# Mutating a nanobody against a Chitiniphilus acylphosphatase

A histidine, the only aromatic residue in the site, lies at the end of a partly acidic stretch of helix in the acylphosphatase from Chitiniphilus. This helix and the neighbouring strands form the target surface for a 116-residue nanobody.

Target sequence: MIARKLRIHGRVQGVGFRYSAWLEAKRLQVAGWVRNRRDGSVELYLLGEADAVAQLEDWAHRGPNAAYVENVEAEDSDIEDCAGFAERPTV

Starting nanobody: EVQLVESGGGQVETGGSLRLSCQASGSTFSQYSFAWFRQRPGKEREFVATIFRGRGPTTYGSSVKGRFTISRDNAKSTVYLQMNSLKPEDTAVYYCYAFNGKPKSWGQGTQVTVSS

The predicted pose of the binder on its target:
């Protein structure tokens, strides 16, 4: 089990990014959360098996078809107590 | 399906360097992302580094950032892990992993032993 936090920049809000991330997290059995940031980025917290997290991070470099991902910042994160994958309010 | 063969492991003293190689075959190399994972004795497999398909962005686990560099050579269908400033804590079996959503594949692993 590992935890990673991503910040995704580009044309990534208003394009179905959060919903698509939820679908990918469900398919890969990755827990965590997704939210928009007021600076226009999308923030992801990913908790799961190391290979499943790597696959979701790979998807995040492309996003859904309507998205244009310019940059993904990623780092190791502390393990949070998450049951499943949730959308969180914009901050 | 892609087949992966790791090489370059061995024994090295603390502070030393090694370069691991992962030779890929059986599929179109440029369409895969590749990662290195490692498994220390008695521990779960942990993330080391990823090089993503496309423009090839990289990311690293916090314990190796600044010391290890992942790279790829599409012409040779090979992924590398340059490991510098090695520590006894880096002793592990290192696995190459190929993925692009589907399919996924693991190598058999290569042993790295860092002596004090």
């Amino acid at each position: 089990m590992i935890a990673r936090k991503l910040r995704i920049h580009g044309r990534v809000q208003g394009v179905g990014f959060r919903y698509s991330a939820w679908l990918e997290a469900k398919r890969l059995q990755v827990a965590g959360w997704v939210r928009n940031r007021r600076d226009g980025s999308v923030e992801l917290y990913l908790l799961g098996e190391a290979d499943a997290v790597a696959q979701l991070e790979d998807w995040a470099h492309r996003g859904p078809n309507a998205a244009y991902v310019e940059n993904v910042e990623a780092e190791d994160s502390d393990i949070e107590d998450c049951a499943g994958f949730a959308e969180r309010p914009t901050v | 399906e892609v087949q992966l063969v790791e090489s370059g492991g061995g024994q090295v003293e603390t502070g030393g360097s090694l370069r691991l190689s992962c030779q890929a075959s059986g599929s179109t190399f440029s369409q895969y992302s590749f990662a290195w994972f490692r498994q220390r004795p008695g521990k779960e497999r942990e993330f080391v580094a990823t090089i993503f398909r496309g423009r090839g962005p990289t990311t690293y686990g916090s314990s190796v950032k600044g010391r290890f560099t992942i790279s790829r050579d599409n012409a040779k269908s090979t992924v590398y892990l340059q490991m510098n400033s090695l520590k006894p804590e880096d002793t592990a079996v290192y696995y190459c992993y190929a993925f692009n959503g589907k399919p996924k594949s693991w190598g058999q692993g290569t042993q790295v032993t860092v002596s004090s």

All structures are computed, as is every judgement of whether a mutation strengthens, weakens or maintains binding; nothing is measured. Numbering is sequential along each chain and follows no antibody scheme.

In the starting model, the nanobody's Phe52 rests against target Glu57, Asp58 and His61, while its Ser33 and Arg53 engage Asp58. CDR3 covers target Asp51, Ala54 and Gln55, and the framework reaches target Met1, Arg4 and Asp76. Each step mutates the reference, the best design up to that point.

## 1. F52Y+R55E

F52Y+R55E is far inferior to the starting design by the score, and no reliable complex is modelled. Both sites are in CDR2. Tyrosine adds a hydroxyl to the ring lying on the target helix, while glutamate reverses the charge of a residue that grazes target Val69 and Glu70. Crowding or repulsion could be responsible.

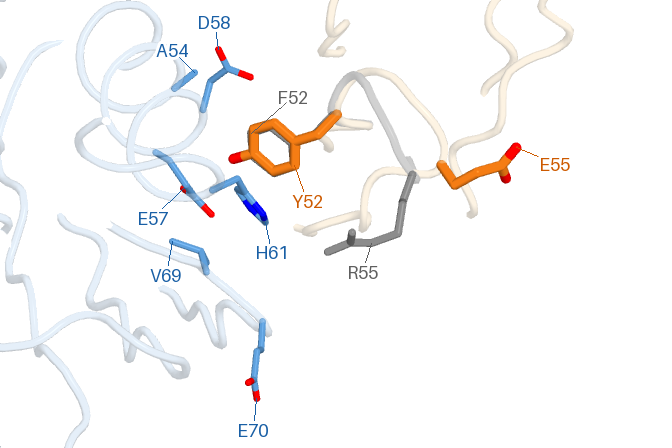
F52Y+R55E overlaid on the earlier pose near target Glu57, Asp58, His61 and Glu70, with old side chains gray, new ones orange and target residues blue. In every panel, a dashed line is a polar contact in that particular model; the description keeps to bonds found in a majority of the models.

## 2. G54Y+P57A

G54Y+P57A is predicted to be strongly beneficial. In CDR2, Gly54 has no stable contact, whereas Tyr54 lies against target His61 and Arg62, residues well suited to an aromatic neighbour. Ala57 gives up most of the proline's contact with His61. The nanobody's unchanged Arg55 now hydrogen-bonds to His61 and to the backbone of both His61 and target Val69. Added packing and a resettled loop may both contribute. This variant becomes the reference.

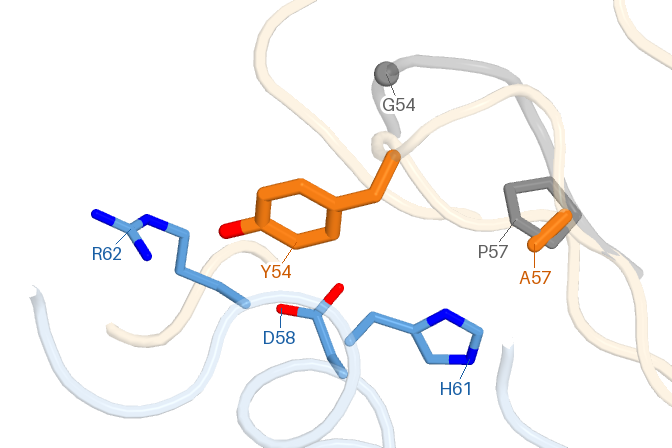
G54Y+P57A beside target Asp58, His61 and Arg62.

## 3. Y97Q+N100R

By the score, Y97Q+N100R is markedly inferior. In the reference's CDR3, Tyr97 packs against target Asp51 and hydrogen-bonds to Gln55, while Asn100 only brushes target Asp58. An arginine might seem to suit that aspartate, but the variant has no dependable pose, so its contacts cannot explain the result.

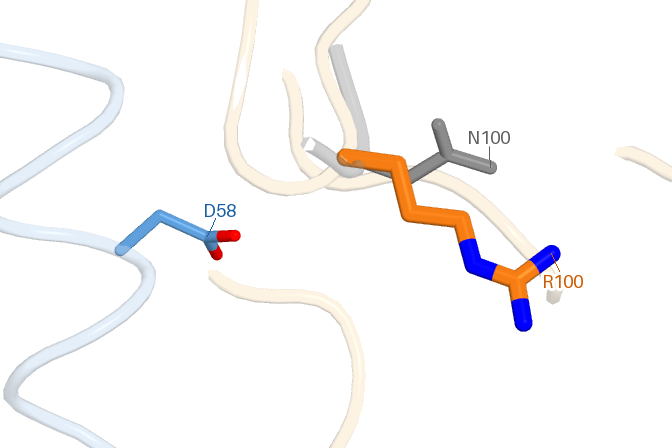
N100R overlaid on the earlier pose near target Asp58.

## 4. R55P+Y97I

A strongly deleterious effect is predicted for R55P+Y97I, again without a credible complex. Proline cannot donate the hydrogen bonds that Arg55 makes to target His61 and Val69, and it constrains the loop. Isoleucine cannot reproduce the bond from Tyr97 to target Gln55. Either loss may matter.

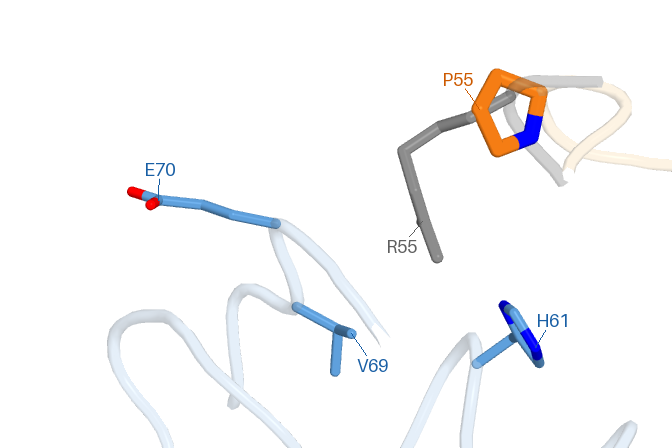
R55P overlaid on the earlier pose near target His61, Val69 and Glu70.

## 5. Q31D+Y97R

Q31D+Y97R is superior by the score. Arg97 exchanges the tyrosine's packing and hydrogen bond for a salt bridge with target Asp51. Framework Phe37 and Trp106 gain contact with target Ala54 and Asp51 respectively, though the nanobody's Phe99 leaves target Asp58. Position 31, in CDR1, has no lasting contact before or after. Charge pairing is thus the likelier cause, although it is not isolated. Both mutations enter the reference.

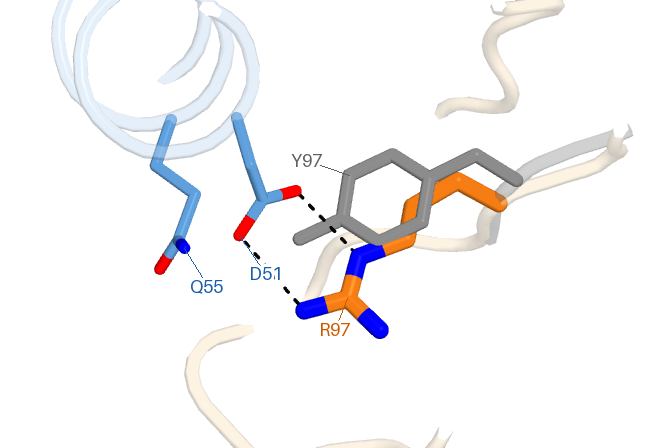
Y97R beside target Asp51 and Gln55.

## 6. F52M+F99S

The pair F52M+F99S is predicted to be highly deleterious and yields no trustworthy pose. It removes two rings from the target helix: Phe52 over Glu57, Asp58 and His61, and Phe99 over Ala54 and Gln55. Flexible methionine and small, polar serine presumably cover that surface poorly.

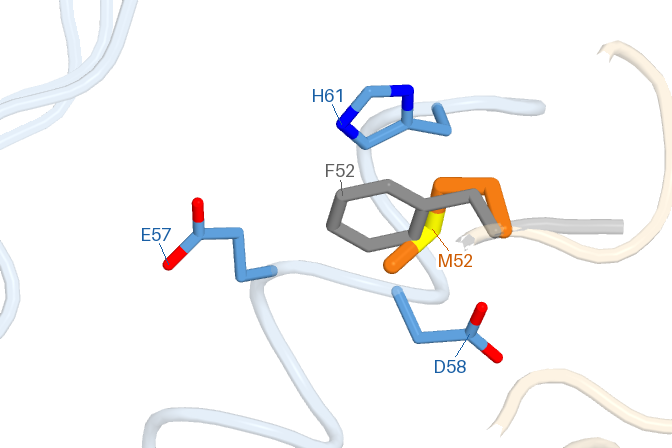
F52M overlaid on the earlier pose near target Glu57, Asp58 and His61.

## 7. F52W+Y54F

F52W+Y54F is far inferior by the score. Both positions stay aromatic, yet the placement of the nanobody becomes uncertain. Tryptophan may be too bulky for the space beside target His61, or the tyrosine hydroxyl may matter, although Tyr54 shows only packing against target His61 and Arg62.

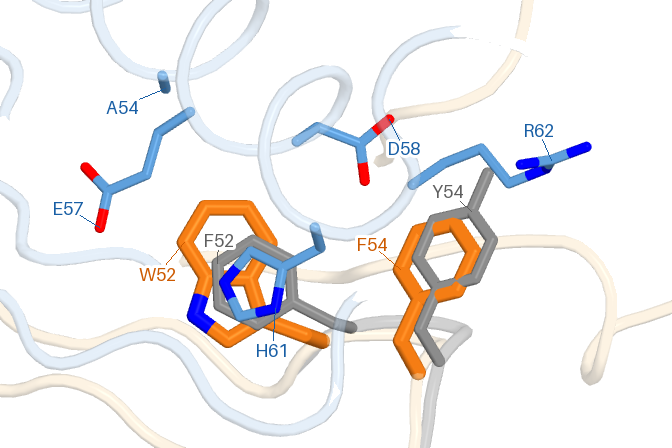
F52W+Y54F near target Glu57, Asp58, His61 and Arg62.

## 8. R55H+R97Y

For R55H+R97Y, the prediction is strongly deleterious. The shorter His55 keeps none of the arginine's contacts with target His61 and Val69. Tyr97 recovers its earlier contacts with target Asp51 and Gln55, and the nanobody's Lys104 takes up a salt bridge to Asp51. Since tyrosine serves adequately in step 2, the lost CDR2 hydrogen bonds probably account for much of the decline.

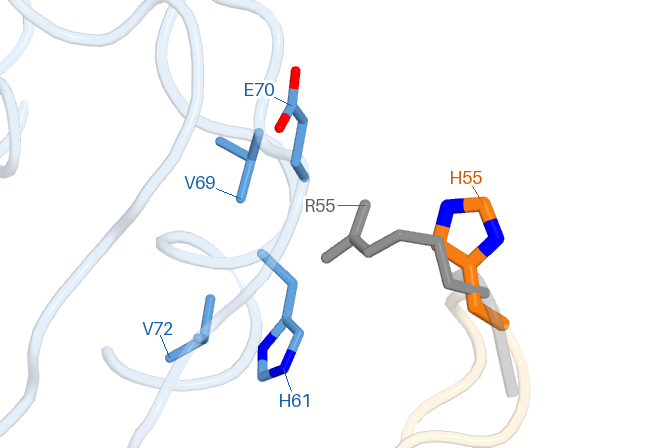
R55H near target His61, Val69, Glu70 and Val72.

## 9. F52N+F99K

F52N+F99K proves greatly inferior by the score, with no convincing complex. Polar side chains replace both rings on the target helix. Lysine could in principle pair with target Asp51 or Asp58, but any such attraction apparently fails to offset the loss of nonpolar packing.

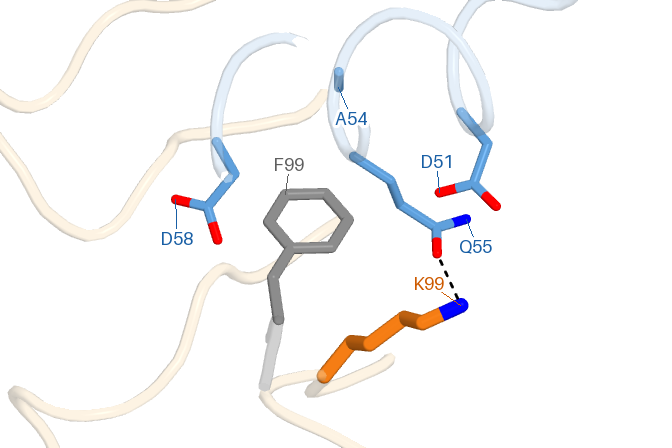
F99K near target Asp51, Ala54, Gln55 and Asp58.

## 10. F52L+A57D

F52L+A57D is predicted to be severely deleterious. Leu52 still touches target Glu57 and Asp58 but loses His61, and the nanobody's new Asp57 sits close to the like-charged target Glu57. The pose shifts, with framework Phe37 leaving target Ala50 and Ala54, and framework Glu44 losing its bond to target Met1. Reduced packing and repulsion are both plausible causes.

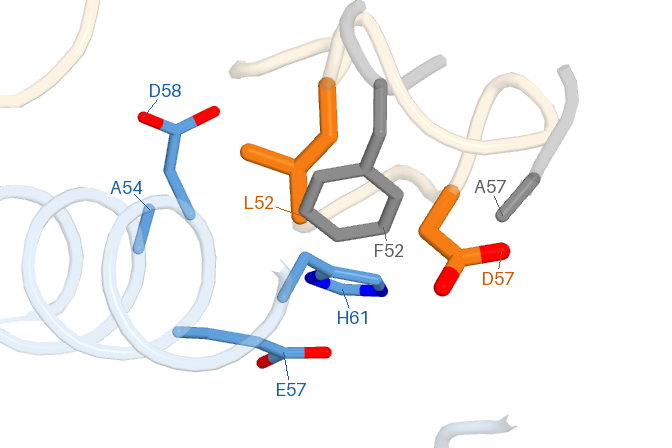
F52L+A57D beside target Ala54, Glu57, Asp58 and His61.

## 11. Y54R+R97S

Y54R+R97S is much inferior by the score and leaves the pose unresolved. Arginine would put a positive charge where Tyr54 meets target His61 and Arg62, while serine removes the salt bridge to target Asp51. Both changes appear electrostatically unfavorable.

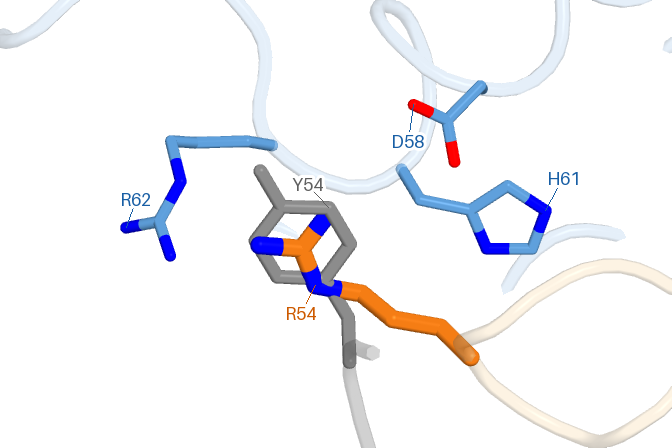
Y54R near target Asp58, His61 and Arg62.

## 12. F52W+T59L

The computed effect of F52W+T59L is strongly deleterious. Leucine lacks the hydroxyl with which CDR2 Thr59 hydrogen-bonds to target Arg4. As in step 7, a variant with Trp52 has no reliable pose, which strengthens the suspicion that the larger ring fits the helix badly.

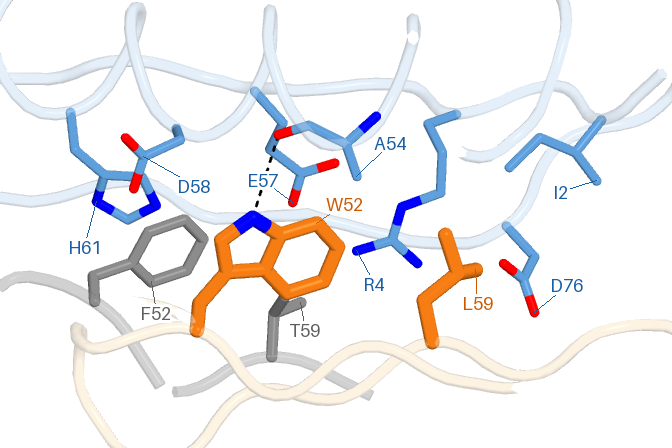
F52W+T59L near target Arg4, Glu57, Asp58 and His61.

## 13. Y54G+R97Y

Y54G+R97Y, which restores two starting residues, is far inferior by the score. Gly54 leaves target His61 and Arg62 without their aromatic partner, and Tyr97 returns to target Asp51 and Gln55 without the salt bridge. The nanobody's Arg55 loses its bond to the His61 backbone, and its Arg53 again approaches the positive Arg62. Because Ala57 is retained, these changes suggest that Tyr54 helps organize the loop.

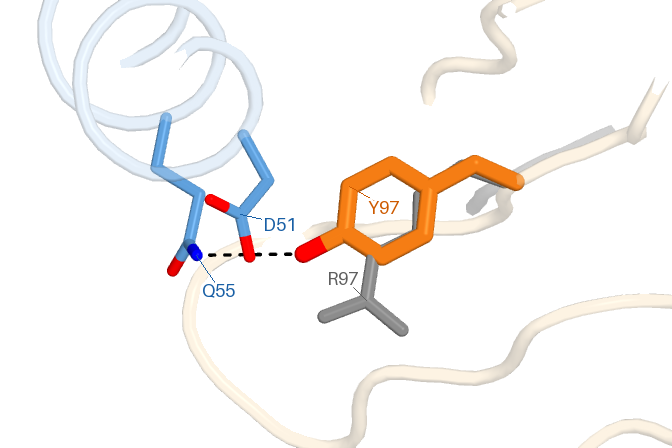
R97Y beside target Asp51 and Gln55.

## 14. F52A+R53H

A large deleterious effect is predicted for F52A+R53H. Ala52 touches only target His61, and His53 merely skims target Asp58 and Arg62, forfeiting the salt bridge to Asp58. The nanobody's Arg55 gains contact with target Tyr68 but loses the His61 backbone, and its Thr59 releases target Arg4. The smaller residues seem to unsettle much of CDR2.

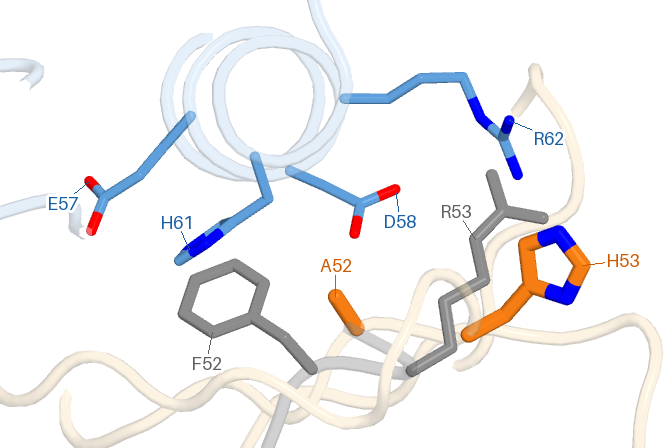
F52A+R53H beside target Glu57, Asp58, His61 and Arg62.

## 15. R55K+G56N

R55K+G56N is inferior by the score. Lys55 keeps the positive charge but bonds to the backbone of target Glu70 in place of His61 and Val69. Position 56 has no persistent contact as either residue. Arginine's branched, hydrogen-bonding head therefore seems to offer more than charge, though replacing the flexible glycine may also carry a cost.

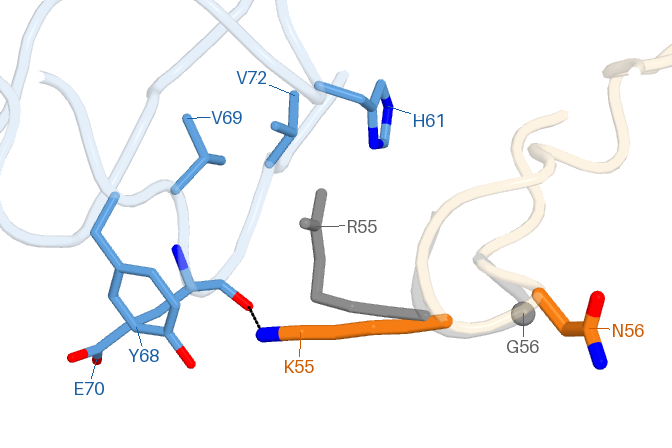
R55K+G56N near target His61, Val69 and Glu70.

## 16. F99M+K102G

F99M+K102G is predicted to be beneficial. In CDR3, Met99 preserves the phenylalanine's packing against target Ala54 and Gln55 and also reaches Asp58. Unlike the serine and lysine tried earlier, methionine is nonpolar, and its flexibility may let it follow the helix. Neither Lys102 nor Gly102 holds a target contact, although an indirect effect on the loop is possible. This variant becomes the reference.

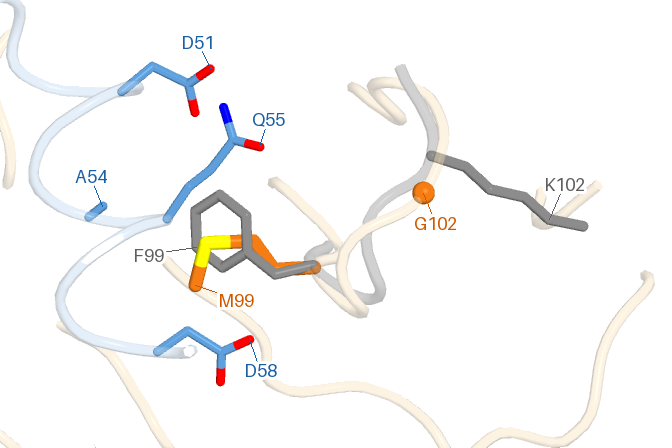
F99M+K102G near target Asp51, Ala54, Gln55 and Asp58.

## What the target asks of a binder

The best design, from step 16, carries Q31D+G54Y+P57A+Y97R+F99M+K102G. It is far superior to the start by the score, and its interface is modelled with confidence.

Final nanobody: EVQLVESGGGQVETGGSLRLSCQASGSTFSDYSFAWFRQRPGKEREFVATIFRYRGATTYGSSVKGRFTISRDNAKSTVYLQMNSLKPEDTAVYYCRAMNGGPKSWGQGTQVTVSS

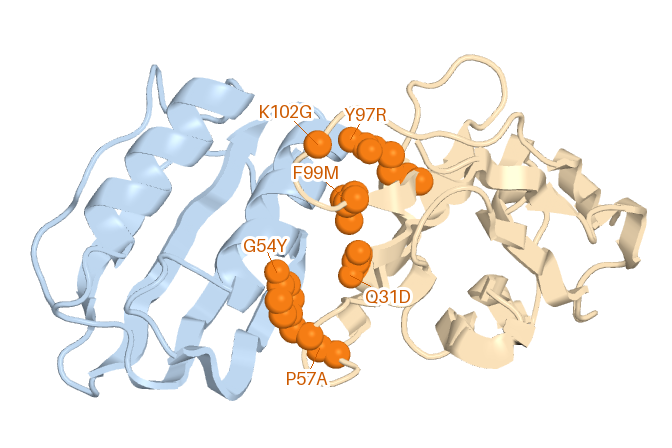
The final complex, with the target pale blue, the nanobody pale orange and side chains that differ from the start as orange spheres.

Because all mutations come in pairs, preferences at single positions remain inferences. Around target His61, the predictions favor a CDR2 with phenylalanine at 52, tyrosine at 54 and arginine at 55, the last bonding to His61 and Val69. They also favor positive partners for the helix's aspartates, with nanobody Arg53 facing Asp58 and Arg97 facing Asp51. Between these, position 99 suits a sizeable nonpolar residue, with methionine in the best design.

Throughout the improving steps, the nanobody keeps hydrogen bonds from Ser33 to target Asp58, Glu44 to Met1, Thr59 and Tyr60 to Arg4, and Ser62 to Asp76. Of these nanobody positions, only 59 is tested.

The predictions discourage replacing Phe52, since every variant that does so fares much worse, as well as exchanging Arg55 or placing polar residues at 99. They also weigh against an acid at nanobody position 57, near target Glu57, and a base at position 54, near target Arg62.